# Substitutions in an antibody Fv against an S1 domain

A leucine on a β-strand, flanked in the sequence by acidic and basic residues, marks the site studied here on an RNA binding S1 domain protein from Actinomycetes. Every structure and binding outcome below is computed, not measured.

Target sequence: MPHQDGAHSAWDLFVAGHEVGDVLIAPVTKAVPVGVFVRLSKTIEGLVHQDSLSGAPDVGDLLRVRIDEIDRTRRRVRLSAS

Starting Fv: VH: DVQLQESGPSLVKPSQTLSLTCSVTGDSITSDIWSWIRKFPGNRLEYMGYVSNSGDAGYNPSLKSRISITRDTSKNQYYLDLNSVTTEDTATYYCANINKRYWGQGTLVTVSA VL: DIVLTQSPATLSVTPGNSVSLSCRASQSIDDLLHWYQQKSHESPRLLIKAATTRLSGIPSRFSGSGSGTDFTLSINSVETEDFGMYFCQQILDEPFTFGGGTKLEIK

Computed backbone of the complex, before any changes:
Amino acid sequence: MPHQDGAHSAWDLFVAGHEVGDVLIAPVTKAVPVGVFVRLSKTIEGLVHQDSLSGAPDVGDLLRVRIDEIDRTRRRVRLSAS
Amino acid sequence: DVQLQESGPSLVKPSQTLSLTCSVTGDSITSDIWSWIRKFPGNRLEYMGYVSNSGDAGYNPSLKSRISITRDTSKNQYYLDLNSVTTEDTATYYCANINKRYWGQGTLVTVSA
Amino acid sequence: DIVLTQSPATLSVTPGNSVSLSCRASQSIDDLLHWYQQKSHESPRLLIKAATTRLSGIPSRFSGSGSGTDFTLSINSVETEDFGMYFCQQILDEPFTFGGGTKLEIK
Repeated sequence: MPHQDGAHSAWDLFVAGHEVGDVLIAPVTKAVPVGVFVRLSKTIEGLVHQDSLSGAPDVGDLLRVRIDEIDRTRRRVRLSAS
Repeated sequence: DVQLQESGPSLVKPSQTLSLTCSVTGDSITSDIWSWIRKFPGNRLEYMGYVSNSGDAGYNPSLKSRISITRDTSKNQYYLDLNSVTTEDTATYYCANINKRYWGQGTLVTVSA
Repeated sequence: DIVLTQSPATLSVTPGNSVSLSCRASQSIDDLLHWYQQKSHESPRLLIKAATTRLSGIPSRFSGSGSGTDFTLSINSVETEDFGMYFCQQILDEPFTFGGGTKLEIK
């Protein structure tokens, strides 16, 4: 895998500042069949699975999301909407 | 046909607390995130903060020491309290949901001795 | 805070002509920008979300374009009900700041 950033990558900063259970207000950046992606920081996105969505949010909608999992190996964040 | 309506005093004295109510009809306030926005003389808009569908709130850092946004689900209302006001807090105050599909009509609050 | 600079501050136009309103962000916000209209004595109305997506009920003469730092709201063949204030807002990062507005007025 190519190196992403310098010593303080956006991922490292995100993981240092957040933990499972944290609640954020985040904008939807992309809708896909299984849910929506939201922007968590400048370069970090997370997936909100459709099972936790009560509507059909679209790109540009702000959602309240909770971090359910931070996968440090794959550098992925799973979220639920509340 | 969600509707929002601001209510509260139109005149507040400096150093006092500005308190406003937003009444929501046509939906439950527990199904959305609700915000306050104000417009100053000169047409500058400022996002003030929100209260979420779970009751937690977030605030613009420029106001964080003075602002409180709360709700009462039994009345289907949410509230703005802004402490220690000055004449610079004179503005039209709007309630709106977080995604701005619904807005109140706005209420002008003048801060004057 | 992300600063949004709208230009021009005032734009005078004869009905039937087309106009473009500019919003420039102090840092990249991707496409996370909304456009609002506020007519005299009315509340703001969301016109365009996420830079390009026109909301239901908004006339097709309104369109949005741009990404990153430079955004444009275009109004093709301005109608008399279009006069008023136009604001942009970024939704990337709190506080969700607004631009200073452009006043669209009759020439």

Numbering is sequential along each chain. Binder residues are labelled heavy-chain or light-chain, and unlabelled residues belong to the target.

That leucine, L62, initially touches heavy-chain I98 and N99 and light-chain I91 and F96. Salt bridges join heavy-chain D56 to R64, light-chain D30 to R39, and light-chain K49 to D58 and D61. Each variant is built on the best design so far, called the parent sequence.

## 1. Light-chain D to Y at position 30, H to Y at 34, K to H at 49

This variant is predicted to bind far less tightly than the parent sequence and is dropped. In the parent, light-chain D30 and K49 supply salt bridges, and light-chain H34 hydrogen-bonds to the G60 backbone. The variant cannot be placed reliably, so lost charge pairing and crowding by the tyrosines are only possible explanations.

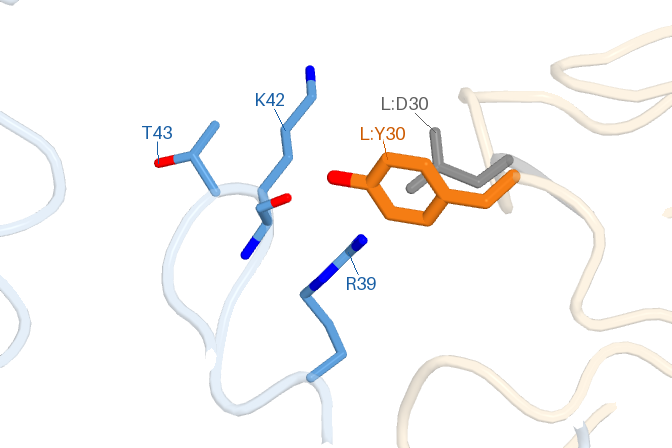
Light-chain D to Y at position 30 is overlaid on the parent's pose near R39, K42 and T43, with the old side chain gray, the new orange and target residues blue. These views use one predicted model apiece and draw its polar contacts as dashes; some don't hold up in repeat predictions, and the text doesn't count them.

## 2. Heavy-chain S to Y at position 54

This substitution improves predicted binding and is carried forward. The CDR-H2 serine only grazes R64, whereas tyrosine rests against both R64 and S82. The added surface apparently outweighs the loss of a hydrogen bond from heavy-chain N53 to the S82 backbone.

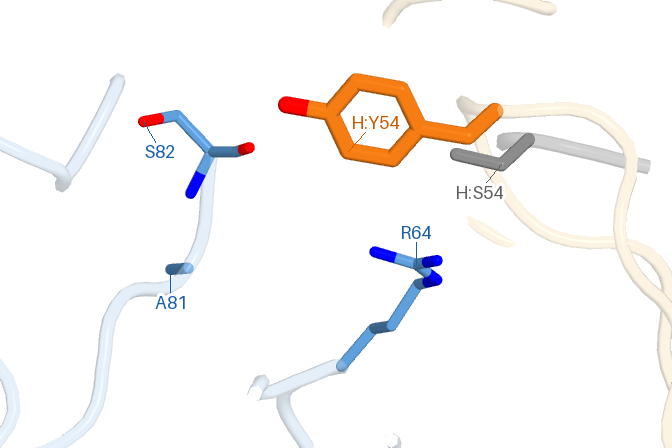
Heavy-chain S to Y at position 54 is shown with R64, A81 and S82.

## 3. Light-chain F to S at position 96

The modelled interface is worse than the parent's, so phenylalanine stays. Its CDR-L3 ring lies against I25 and L62, while serine keeps no lasting contact. Uncovering this hydrophobic pair probably explains the decline, which comes even though heavy-chain N53 regains its hydrogen bond.

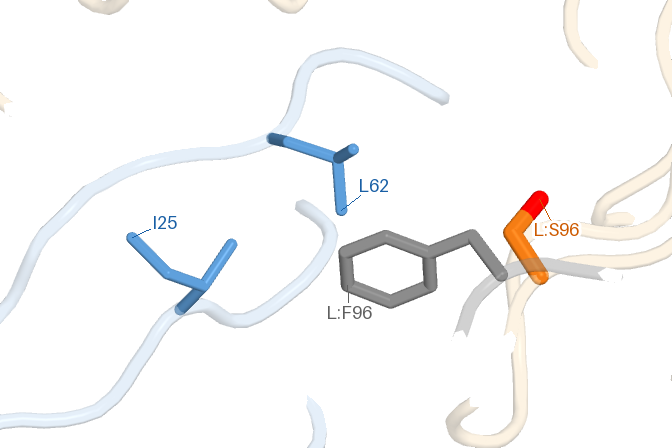
Light-chain F to S at position 96 is shown with I25 and L62.

## 4. Heavy-chain D to V at position 56; light-chain D to L at 30, F to V at 96

This variant is expected to bind far worse and is discarded. It removes the acidic partners of R64 and R39, along with the ring covering I25 and L62. Aliphatic side chains cannot replace salt bridges, but no dependable pose emerges, and the three effects cannot be separated.

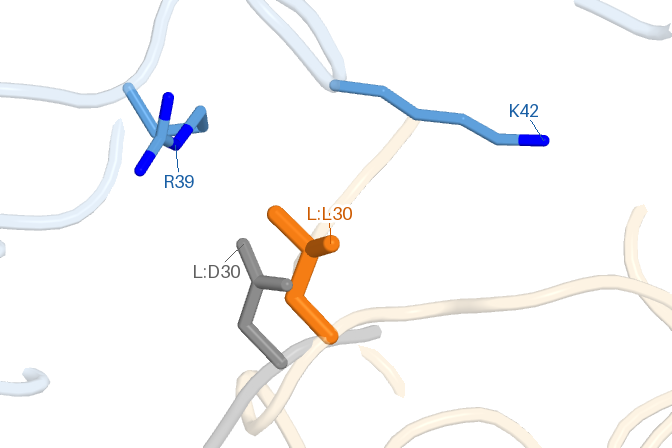
Light-chain D to L at position 30 is shown with R39 and K42.

## 5. Heavy-chain D to Y at position 56, I to T at 98

Against the parent sequence, this variant loses heavily on predicted affinity and is dropped. Tyrosine still touches R64 but cannot form the salt bridge, and threonine in CDR-H3 gives up the L62 contact. Packing also disappears between heavy-chain Y54 and R64 and between light-chain A50 and V59. Light-chain E94 settles against I25, apparently too small a gain to compensate.

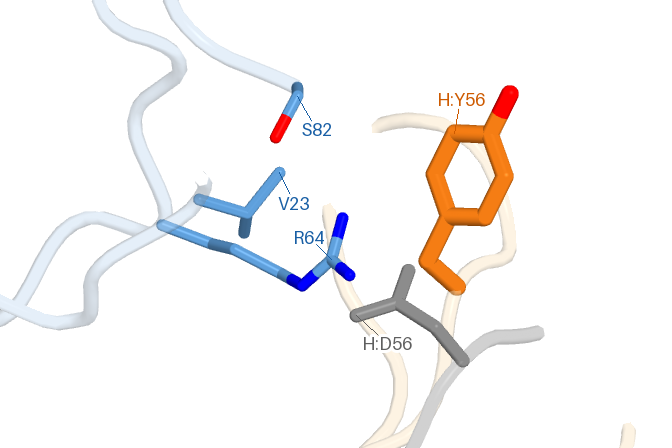
Heavy-chain D to Y at position 56 is shown with V23, R64 and S82.

## 6. Heavy-chain Y to F at position 54

The variant is predicted to bind about as tightly as the parent sequence, which stands. Both rings lean on R64 and S82, suggesting that the hydroxyl adds little.

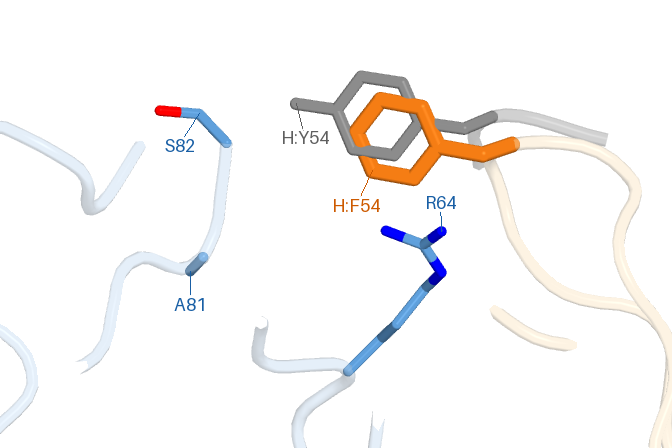
Heavy-chain Y to F at position 54 is shown with R64, A81 and S82.

## 7. Heavy-chain Y to F at position 54, A to T at 57

The pair does essentially nothing to computed binding and is not kept. Phenylalanine again preserves the ring contacts, and heavy-chain position 57 does not engage the target with either side chain.

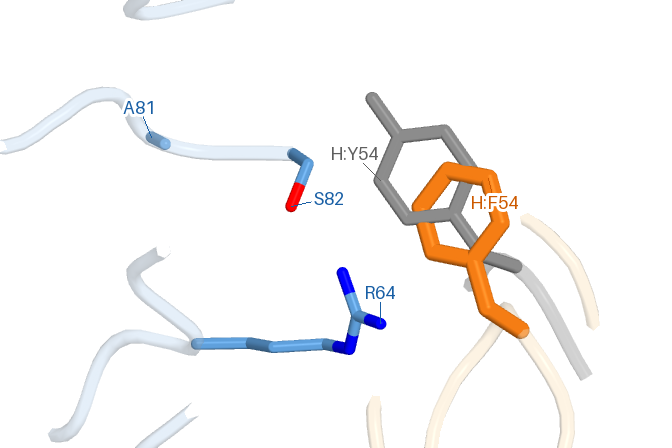
Heavy-chain Y to F at position 54 appears beside R64, A81 and S82.

## 8. Heavy-chain Y to A at position 54; light-chain D to I at 31, L to E at 92

The modelled interface is better than the parent's, and all three substitutions carry forward. Light-chain E92 keeps leucine's packing against R39 and adds a salt bridge. Light-chain I31 reaches the hydrophobic V59, where aspartate had no stable contact. Heavy-chain A54 touches R64 but releases S82, whose backbone again hydrogen-bonds to heavy-chain N53.

Elsewhere, light-chain L32 gains contact with T29, light-chain F96 loses I25, and light-chain D30 comes near the similarly charged E45. The new salt bridge is a plausible contributor, but no substitution is tested alone.

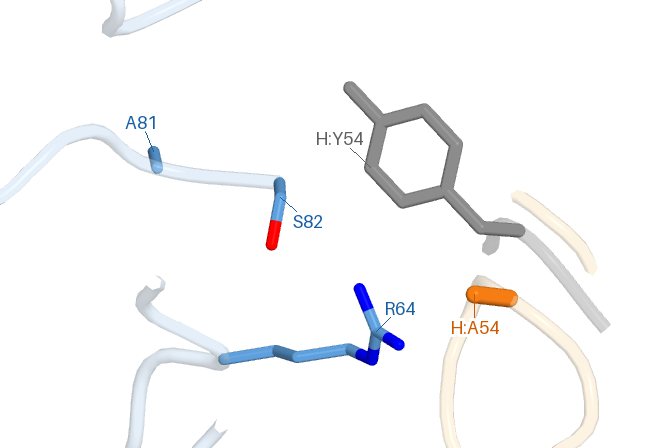
Heavy-chain Y to A at position 54 is shown with R64, A81 and S82.

## 9. Heavy-chain A to E at position 54

This variant is expected to bind much like the parent, so alanine stays. Glutamate lies against R64 as alanine does, forming no salt bridge despite its charge. Heavy-chain I33 trades I25, L62 and L63 for R64, light-chain K49 pairs with D58, and light-chain I91 reaches L62. These shifts may roughly cancel.

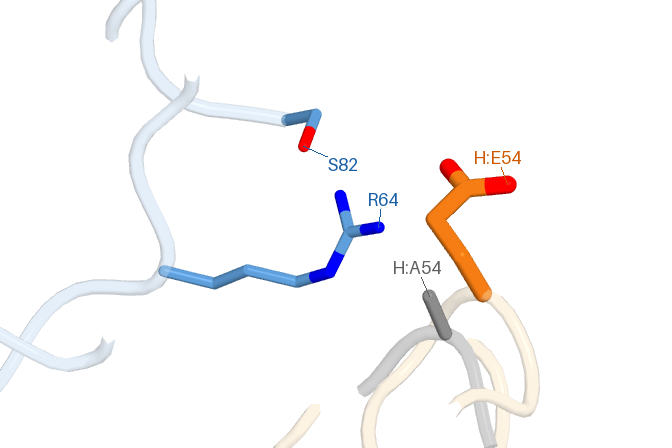
Heavy-chain A to E at position 54 is shown with R64 and S82.

## 10. Light-chain I to V at position 29

The variant ties on predicted affinity and is set aside. Neither CDR-L1 side chain holds a target contact, which probably makes the lost carbon unimportant.

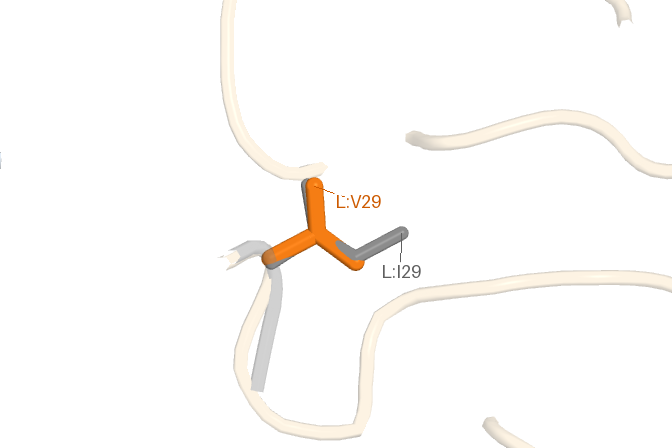
Light-chain I to V at position 29 has no target residue near enough to draw.

## 11. Heavy-chain I to L at position 98, K to R at 100; light-chain E to M at 94

Predicted binding is about as tight as the parent's, and nothing carries forward. Heavy-chain I98 has no persistent contact in this parent, and leucine only brushes L62. Neither lysine nor arginine at heavy-chain position 100 engages the target, while methionine loses just a faint contact with I25.

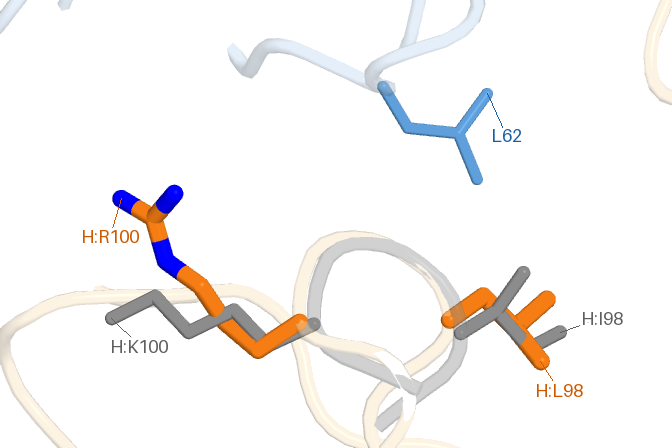
Heavy-chain I to L at position 98 and K to R at 100 are shown with L62.

## 12. Heavy-chain I to L at position 98; light-chain T to S at 53

These substitutions leave computed binding essentially unchanged and are not kept. Leucine again skims L62, and light-chain position 53 in CDR-L2 has no regular target partner before or after.

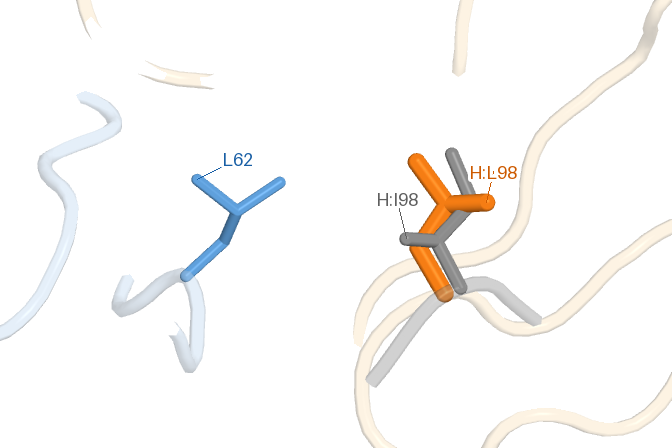
Heavy-chain I to L at position 98 is shown with L62.

## 13. Light-chain E to M at position 94

The modelled interface is about equal to the parent's, so glutamate stays. Its glancing contact with I25, which methionine lacks, appears dispensable.

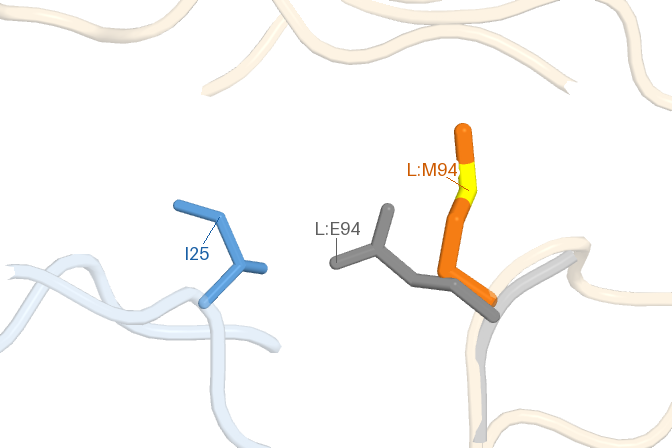
Light-chain E to M at position 94 is shown with I25.

## 14. Light-chain H to L at position 34, K to R at 49, I to T at 91

This variant is expected to bind worse and is dropped. All three parent residues press against G60, and none of their replacements does. Leucine disengages, threonine touches L62, and arginine swaps the D61 salt bridge for one with D58, adding a hydrogen bond to the V59 backbone. Heavy-chain I33 leaves I25, L62 and L63 for R64.

Glycine's lack of a side chain allows close packing. Losing that fit may explain the decline, despite new salt bridges from heavy-chain R101 to D58 and D61.

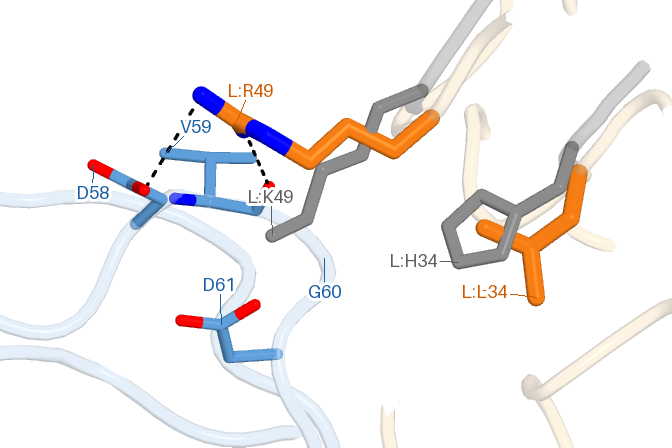
Light-chain K to R at position 49 and H to L at 34 are shown with D58, V59, G60 and D61.

## 15. Heavy-chain K to R at position 100, R to G at 101

Against the parent sequence, this variant wins on predicted affinity, and both substitutions are kept. Heavy-chain R100 forms a salt bridge with D61 that lysine did not, while heavy-chain position 101 holds no contact either way. The same arginine finds no partner in variant 11, so the neighboring glycine may help CDR-H3 position it.

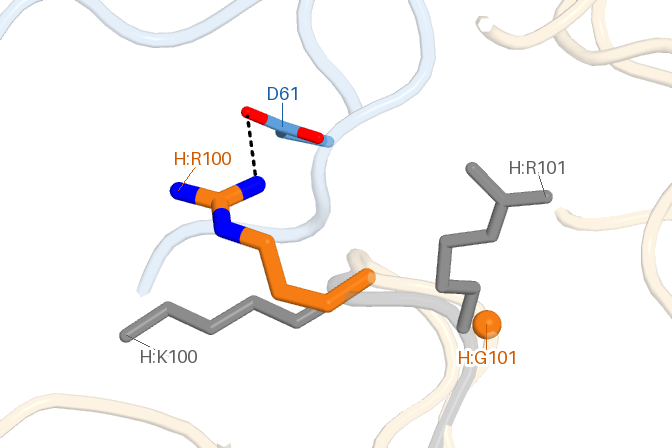
Heavy-chain K to R at position 100 and R to G at 101 are shown with D61.

## The resulting design

Variant 15 is the overall best, with a confidently modelled interface and far better predicted binding than the start. It carries heavy-chain A54, R100 and G101 and light-chain I31 and E92.

Final Fv: VH: DVQLQESGPSLVKPSQTLSLTCSVTGDSITSDIWSWIRKFPGNRLEYMGYVSNAGDAGYNPSLKSRISITRDTSKNQYYLDLNSVTTEDTATYYCANINRGYWGQGTLVTVSA VL: DIVLTQSPATLSVTPGNSVSLSCRASQSIDILLHWYQQKSHESPRLLIKAATTRLSGIPSRFSGSGSGTDFTLSINSVETEDFGMYFCQQIEDEPFTFGGGTKLEIK

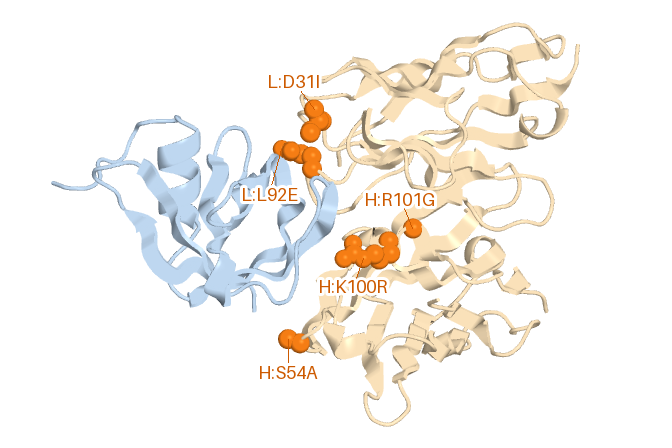
The final complex shows the target pale blue, the binder pale orange and side chains changed from the start as orange spheres.

## What the target wants

The predictions favor hydrophobic cover over I25 and L62, supplied by heavy-chain I33 and Y50 and light-chain F96, with heavy-chain N99 hydrogen-bonding to the L62 backbone. They also favor a close fit around G60 from light-chain H34, K49 and I91.

Around this core, the preferred design matches charges. Acidic heavy-chain D56 meets R64, acidic light-chain D30 and E92 meet R39, and basic light-chain K49 and heavy-chain R100 meet D61, the arginine with a glycine beside it. Evidence for these pairings comes from combined substitutions.

Heavy-chain position 54 accepts varied side chains that touch R64, and conservative changes away from the interface do little. The predictions argue against a small polar residue at light-chain position 96, and against combinations that neutralize the arginines' acidic partners or loosen the fit around G60, even when new contacts appear elsewhere.